Student: The target is the bacterial pEK499-p136 HEPN domain-containing protein: MDKKIIREKLSWFRGNIISDATVIEGALGWRLRTYFFPKTNRQASIFYWYIINTSHFSFDKKISLYEQIPYFKKLKQYPKVKNSLRFVQRLRNAVAHWELDEKMSDENEIVIYNPVTLERVKLDDKLMEEFKEHEKFLLKIFGWEQTLREKYGIRSKK

The starting design is a 66-residue minibinder: MTEAQRARQRYERAIDRLFRALIRVIRANNKDPRLFRQLERAIERAVEASFELEEATRRQREETGQ

Where do they meet?

Tutor: Two binder helices cover a largely hydrophobic target patch, including F36, F37, F47, Y50, I51, F57 and L65, bordered by H56, K61 and Q68. All structures and outcomes here are computed, so experiments might show something different.

Student: Binder R8 grazes target H56, binder F36 rests on target F37, and binder L39 grazes target F36. Would R8→N, F36→I and L39→F be a gain or a loss?

Tutor: A large predicted loss. No reliable bound arrangement emerges, so contacts cannot explain it.

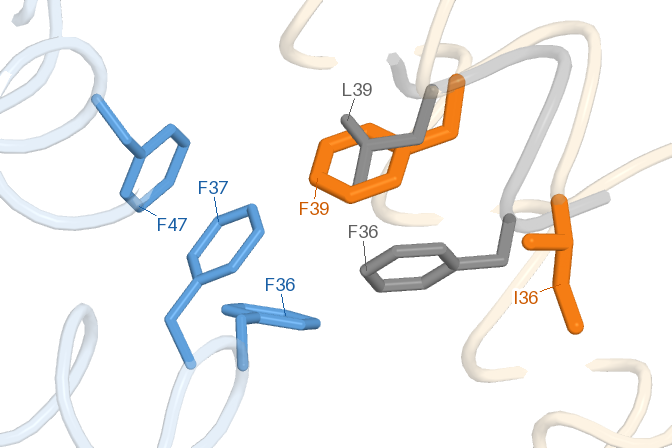
L39→F and F36→I near target F36, F37 and F47, with old side chains gray, new ones orange and target residues blue. Only one of the repeated predictions is pictured each time, with dashes for its possible hydrogen bonds; a bond that most other predictions lack is treated as absent in the text.

Student: Binder I15 touches target I51, and E40 skims target Q43. Do I15→M and E40→L improve binding, or are they a liability?

Tutor: They improve predicted binding and enter the baseline. M15 reaches target I51 and H56, while L40 meets target F37. Extra nonpolar coverage probably helps, though neither swap is isolated.

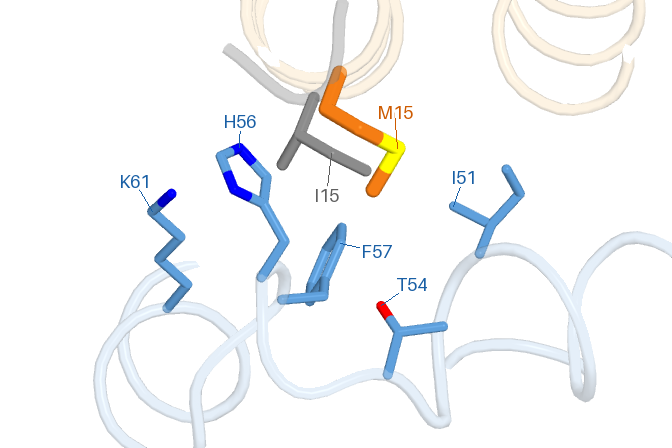
I15→M near target I51, H56 and F57.

Student: Binder L22 nestles among target F36, F47, F57 and L65, and N30 hydrogen-bonds to target Y35's backbone. Claim: L22→A with N30→D beats the baseline. Agree or disagree?

Tutor: Disagree; predicted binding is far worse. A22 keeps only target F36, and D30 loses the hydrogen bond. An underfilled pocket and the missing bond could both contribute.

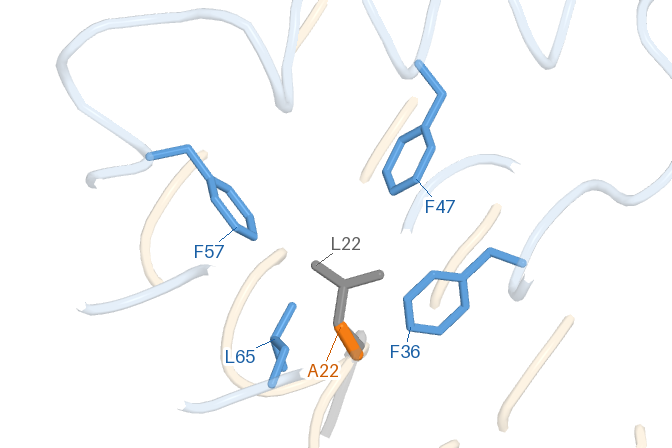
L22→A near target F36, F47, F57 and L65.

Student: Binder I26 contacts target F36, L65, Q68 and I69. Would I26→A be a gain or a loss?

Tutor: A predicted gain, making this the baseline. A26 retains target F36 and I69, binder N30 adds a hydrogen bond to target F36's backbone, and binder V47 reaches target Y50. The smaller side chain may let the helices settle closer.

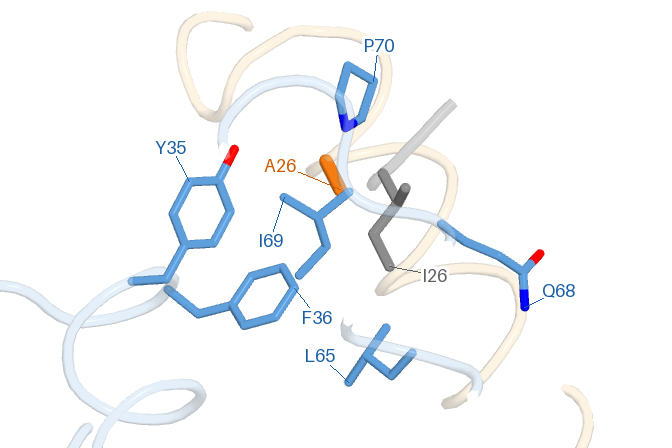
I26→A near target F36, L65, Q68 and I69.

Student: Binder F19 lies against target F57, K61, S64 and L65, V25 touches target F36, and A46 grazes target I51. Do F19→D, V25→I and A46→K help, or are they a liability?

Tutor: A severe liability, as modelled. D19 forms a salt bridge with target K61, I25 keeps target F36, and K46 hydrogen-bonds to target Y50's backbone. These polar gains probably cannot replace the aromatic packing, though the blame may be shared.

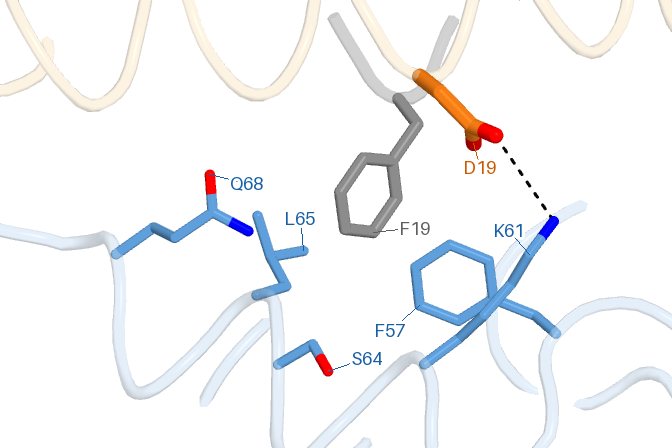
F19→D near target F57, K61, S64 and L65.

Student: Binder L40 touches target F37 and Q43, while R41 and E44 have no lasting target partners. Claim: a candidate with L40→I, R41→E and E44→Q binds better. Agree?

Tutor: Disagree; it's predicted to be about equal, so the baseline stays. I40 keeps both partners and the other two remain unengaged, which likely explains the tie.

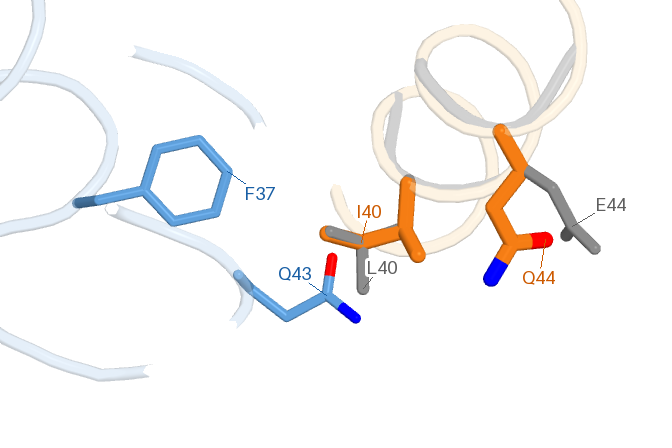
L40→I and E44→Q with target F37 and Q43.

Student: Would L22→Y, in the pocket of target F36, F47, F57 and L65, be a gain or a loss?

Tutor: A large computed loss, with no dependable placement of the binder. A bulky ring carrying a hydroxyl plausibly fits this oily pocket poorly.

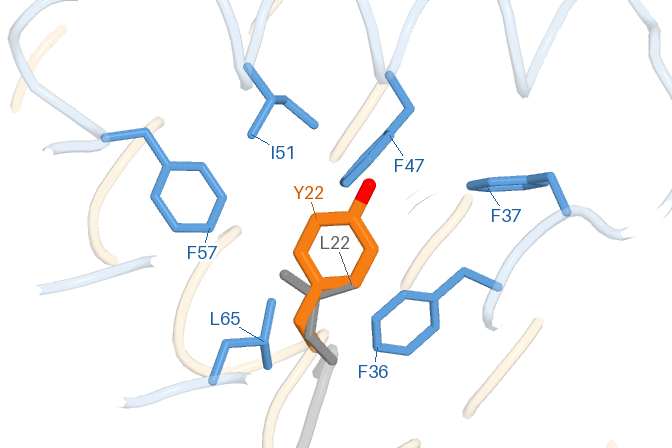
L22→Y near target F36, F47, F57 and L65.

Student: Does L22→F, among those same four target residues, improve binding, or is it a liability?

Tutor: It's a major predicted liability, although F22 keeps all four and adds target I51. The contacts don't explain it; perhaps the ring strains the fit even without a hydroxyl.

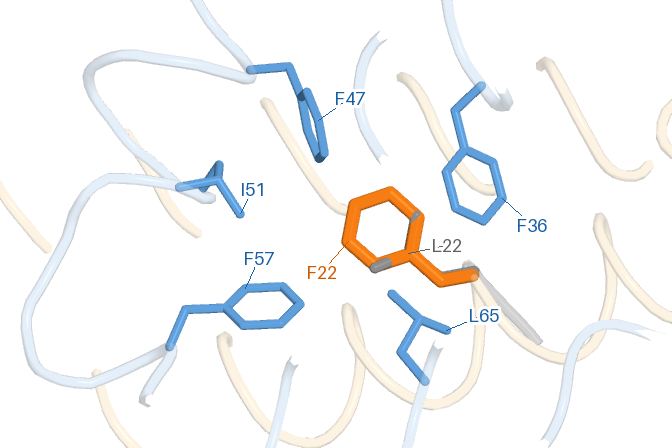
L22→F near target F36, F47, I51, F57 and L65.

Student: Binder N30 hydrogen-bonds to the backbone of target Y35 and F36, and V47 touches target Y50. Claim: N30→F with V47→F binds better. Agree or disagree?

Tutor: Disagree; the prediction is about level, and neither is kept. Binder F30 lies against target Y35 and F36, and binder F47 against target I46 and Y50. New packing may just offset the lost hydrogen bonds.

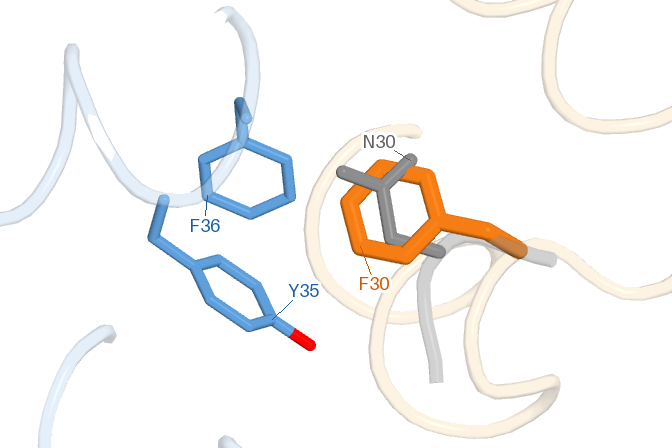
N30→F near target Y35 and F36.

Student: Binder E12 skims target H56, M15 touches target I51 and H56, and L22 fills its hydrophobic pocket. Would E12→T, M15→H and L22→Y be a gain or a loss?

Tutor: A heavy predicted loss, without a trustworthy bound structure. L22→Y does that alone, so this says little about the other swaps.

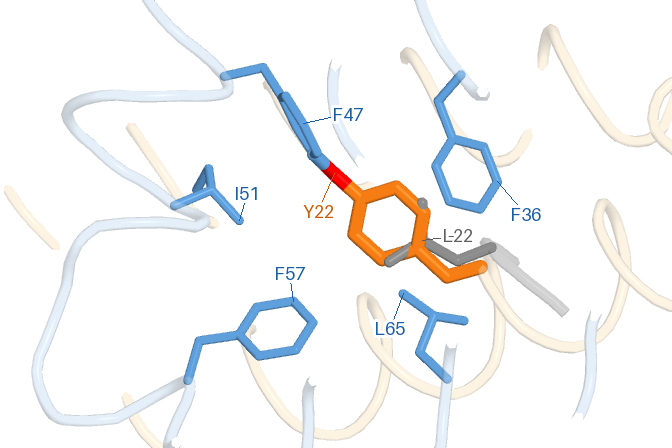
L22→Y amid target F36, F47, I51, F57 and L65.

Student: Given binder E12's faint contact with target H56, does E12→Y improve binding, or is it a liability?

Tutor: Neither; it's predicted to be neutral, so E12 stays. Y12 does lean on target H56, but this contact may be too peripheral to matter.

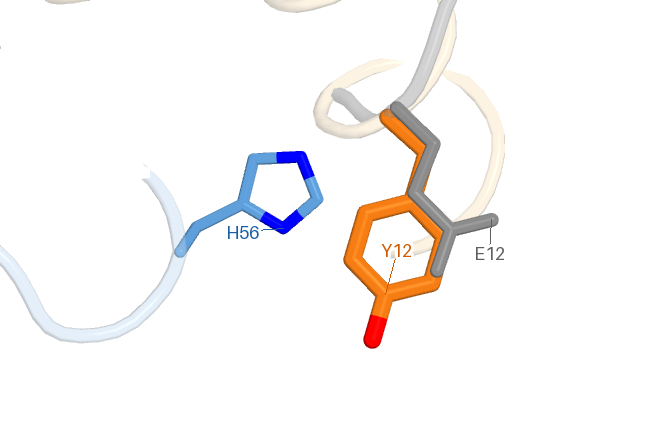
E12→Y beside target H56.

Student: Binder Y11 touches target H56, M15 touches target I51 and H56, and L18 touches target I51. Claim: Y11→W, M15→I and L18→A beat the baseline. Agree?

Tutor: Agree, this candidate is predicted to bind better and becomes the baseline. W11 spans target T54 and H56, I15 adds target F57, and A18 keeps target I51. Binder D16 gains a hydrogen bond to target H56 and a salt bridge with K61, and binder R27 hydrogen-bonds to target Q68. Some contacts disappear, including binder N30's bond to target F36. Redistributing bulk may reseat the helix, but no single swap can take credit.

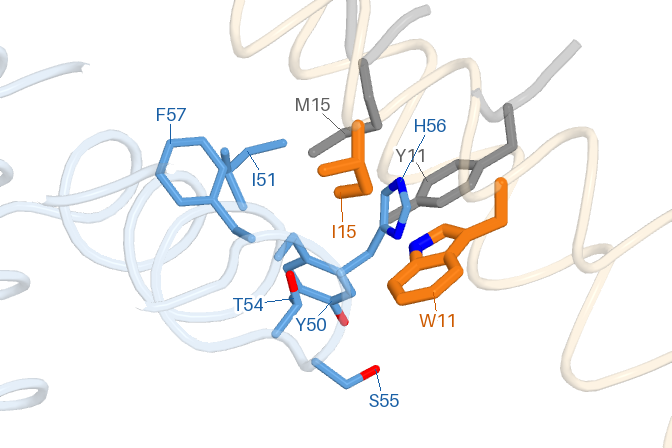
M15→I and Y11→W near target I51, T54, H56 and F57.

Student: Binder I15 now contacts target I51, H56 and F57. Would I15→V be a gain or a loss?

Tutor: Neither one, by prediction, and I15 stays. V15 loses target I51 but holds H56 and F57, which apparently suffices.

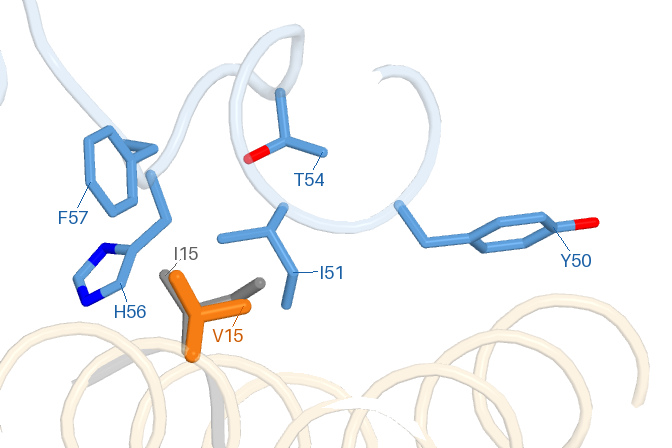
I15→V near target I51, H56 and F57.

Student: Binder D16 pairs with target H56 and K61, A18 touches target I51, and V25 touches target F36. Do D16→L, A18→L and V25→L help, or are they a liability?

Tutor: They're a predicted liability. L16 has no stable partner, L18 still meets target I51, and L25 only grazes target F36. Losing aspartate's polar bonds is a likely cost, and added bulk may contribute.

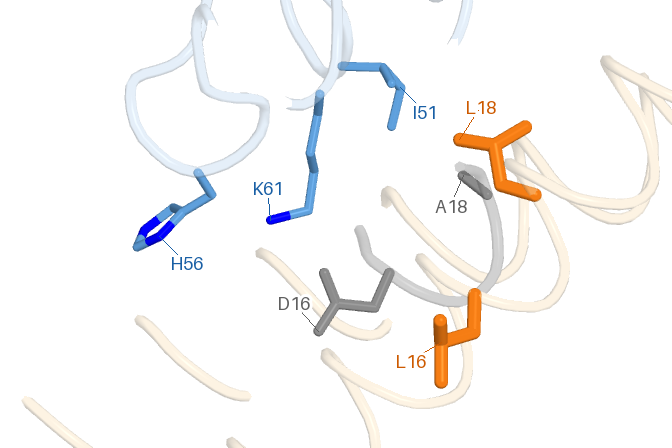
D16→L and A18→L near target I51, H56 and K61.

Student: Binder R27 hydrogen-bonds to target Q68. Claim: R27→Y makes a better binder. Agree or disagree?

Tutor: Disagree; computed binding is about equal, so R27 stays. Y27 rests against target Q68 and P70, seemingly an even trade for the hydrogen bond.

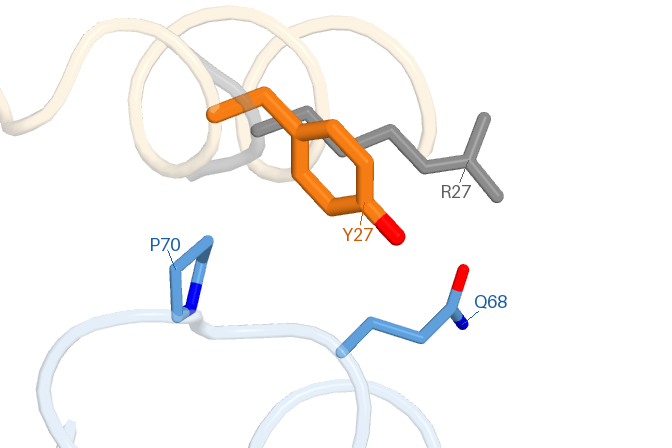
R27→Y near target Q68 and P70.

Student: Binder E12 touches target H56, L22 sits among target F36, F47, F57 and L65, and binder F36 meets target F37. Would E12→V, L22→F and F36→Y be a gain or a loss?

Tutor: A large predicted loss. V12 keeps target H56, F22 exchanges target F47 for F37, and Y36 trades its packing for a hydrogen bond to target F36's backbone. L22→F is the likeliest cause, given its effect alone.

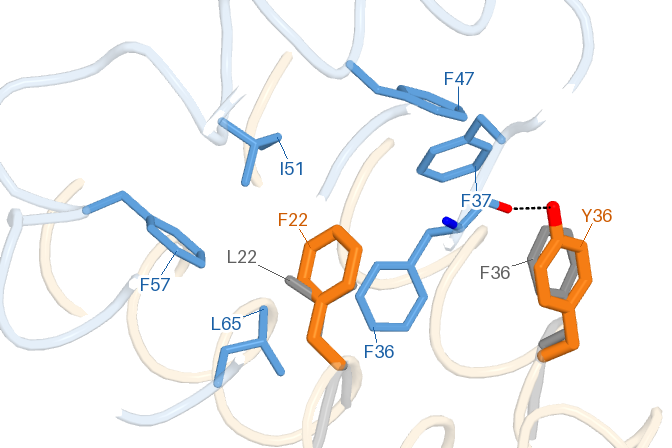
L22→F and F36→Y near target F36, F37, F47 and F57.

Student: Which candidate ranks best overall?

Tutor: The one differing from the start by Y11→W, L18→A, I26→A and E40→L. Its modelled interface is confident, and its predicted binding is far better than the starting design's: MTEAQRARQRWERAIDRAFRALIRVARANNKDPRLFRQLLRAIERAVEASFELEEATRRQREETGQ

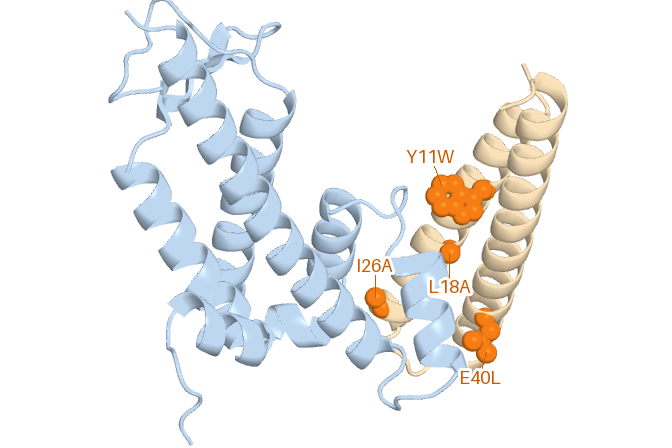
The final complex, with the target pale blue, the binder pale orange and side chains that differ from the start as orange spheres.

Student: What does this target want from a binder?

Tutor: The predictions favor a closely fitted hydrophobic core: leucine at binder position 22 among target F36, F47, F57 and L65, phenylalanine at 19 against target F57, and a small alanine at 26. Evidence from grouped swaps also supports tryptophan at 11 alongside alanine at 18, leucine or isoleucine at 40 against target F37, and aspartate at 16 facing target H56 and K61. Isoleucine or valine serves at 15, while 12 and 27 tolerate tyrosine without benefit.

They argue against aromatic rings at binder position 22 and, less directly, against alanine there, a charge at 19, or removing the polar group at 16. On this surface, fit appears to matter more than added bulk.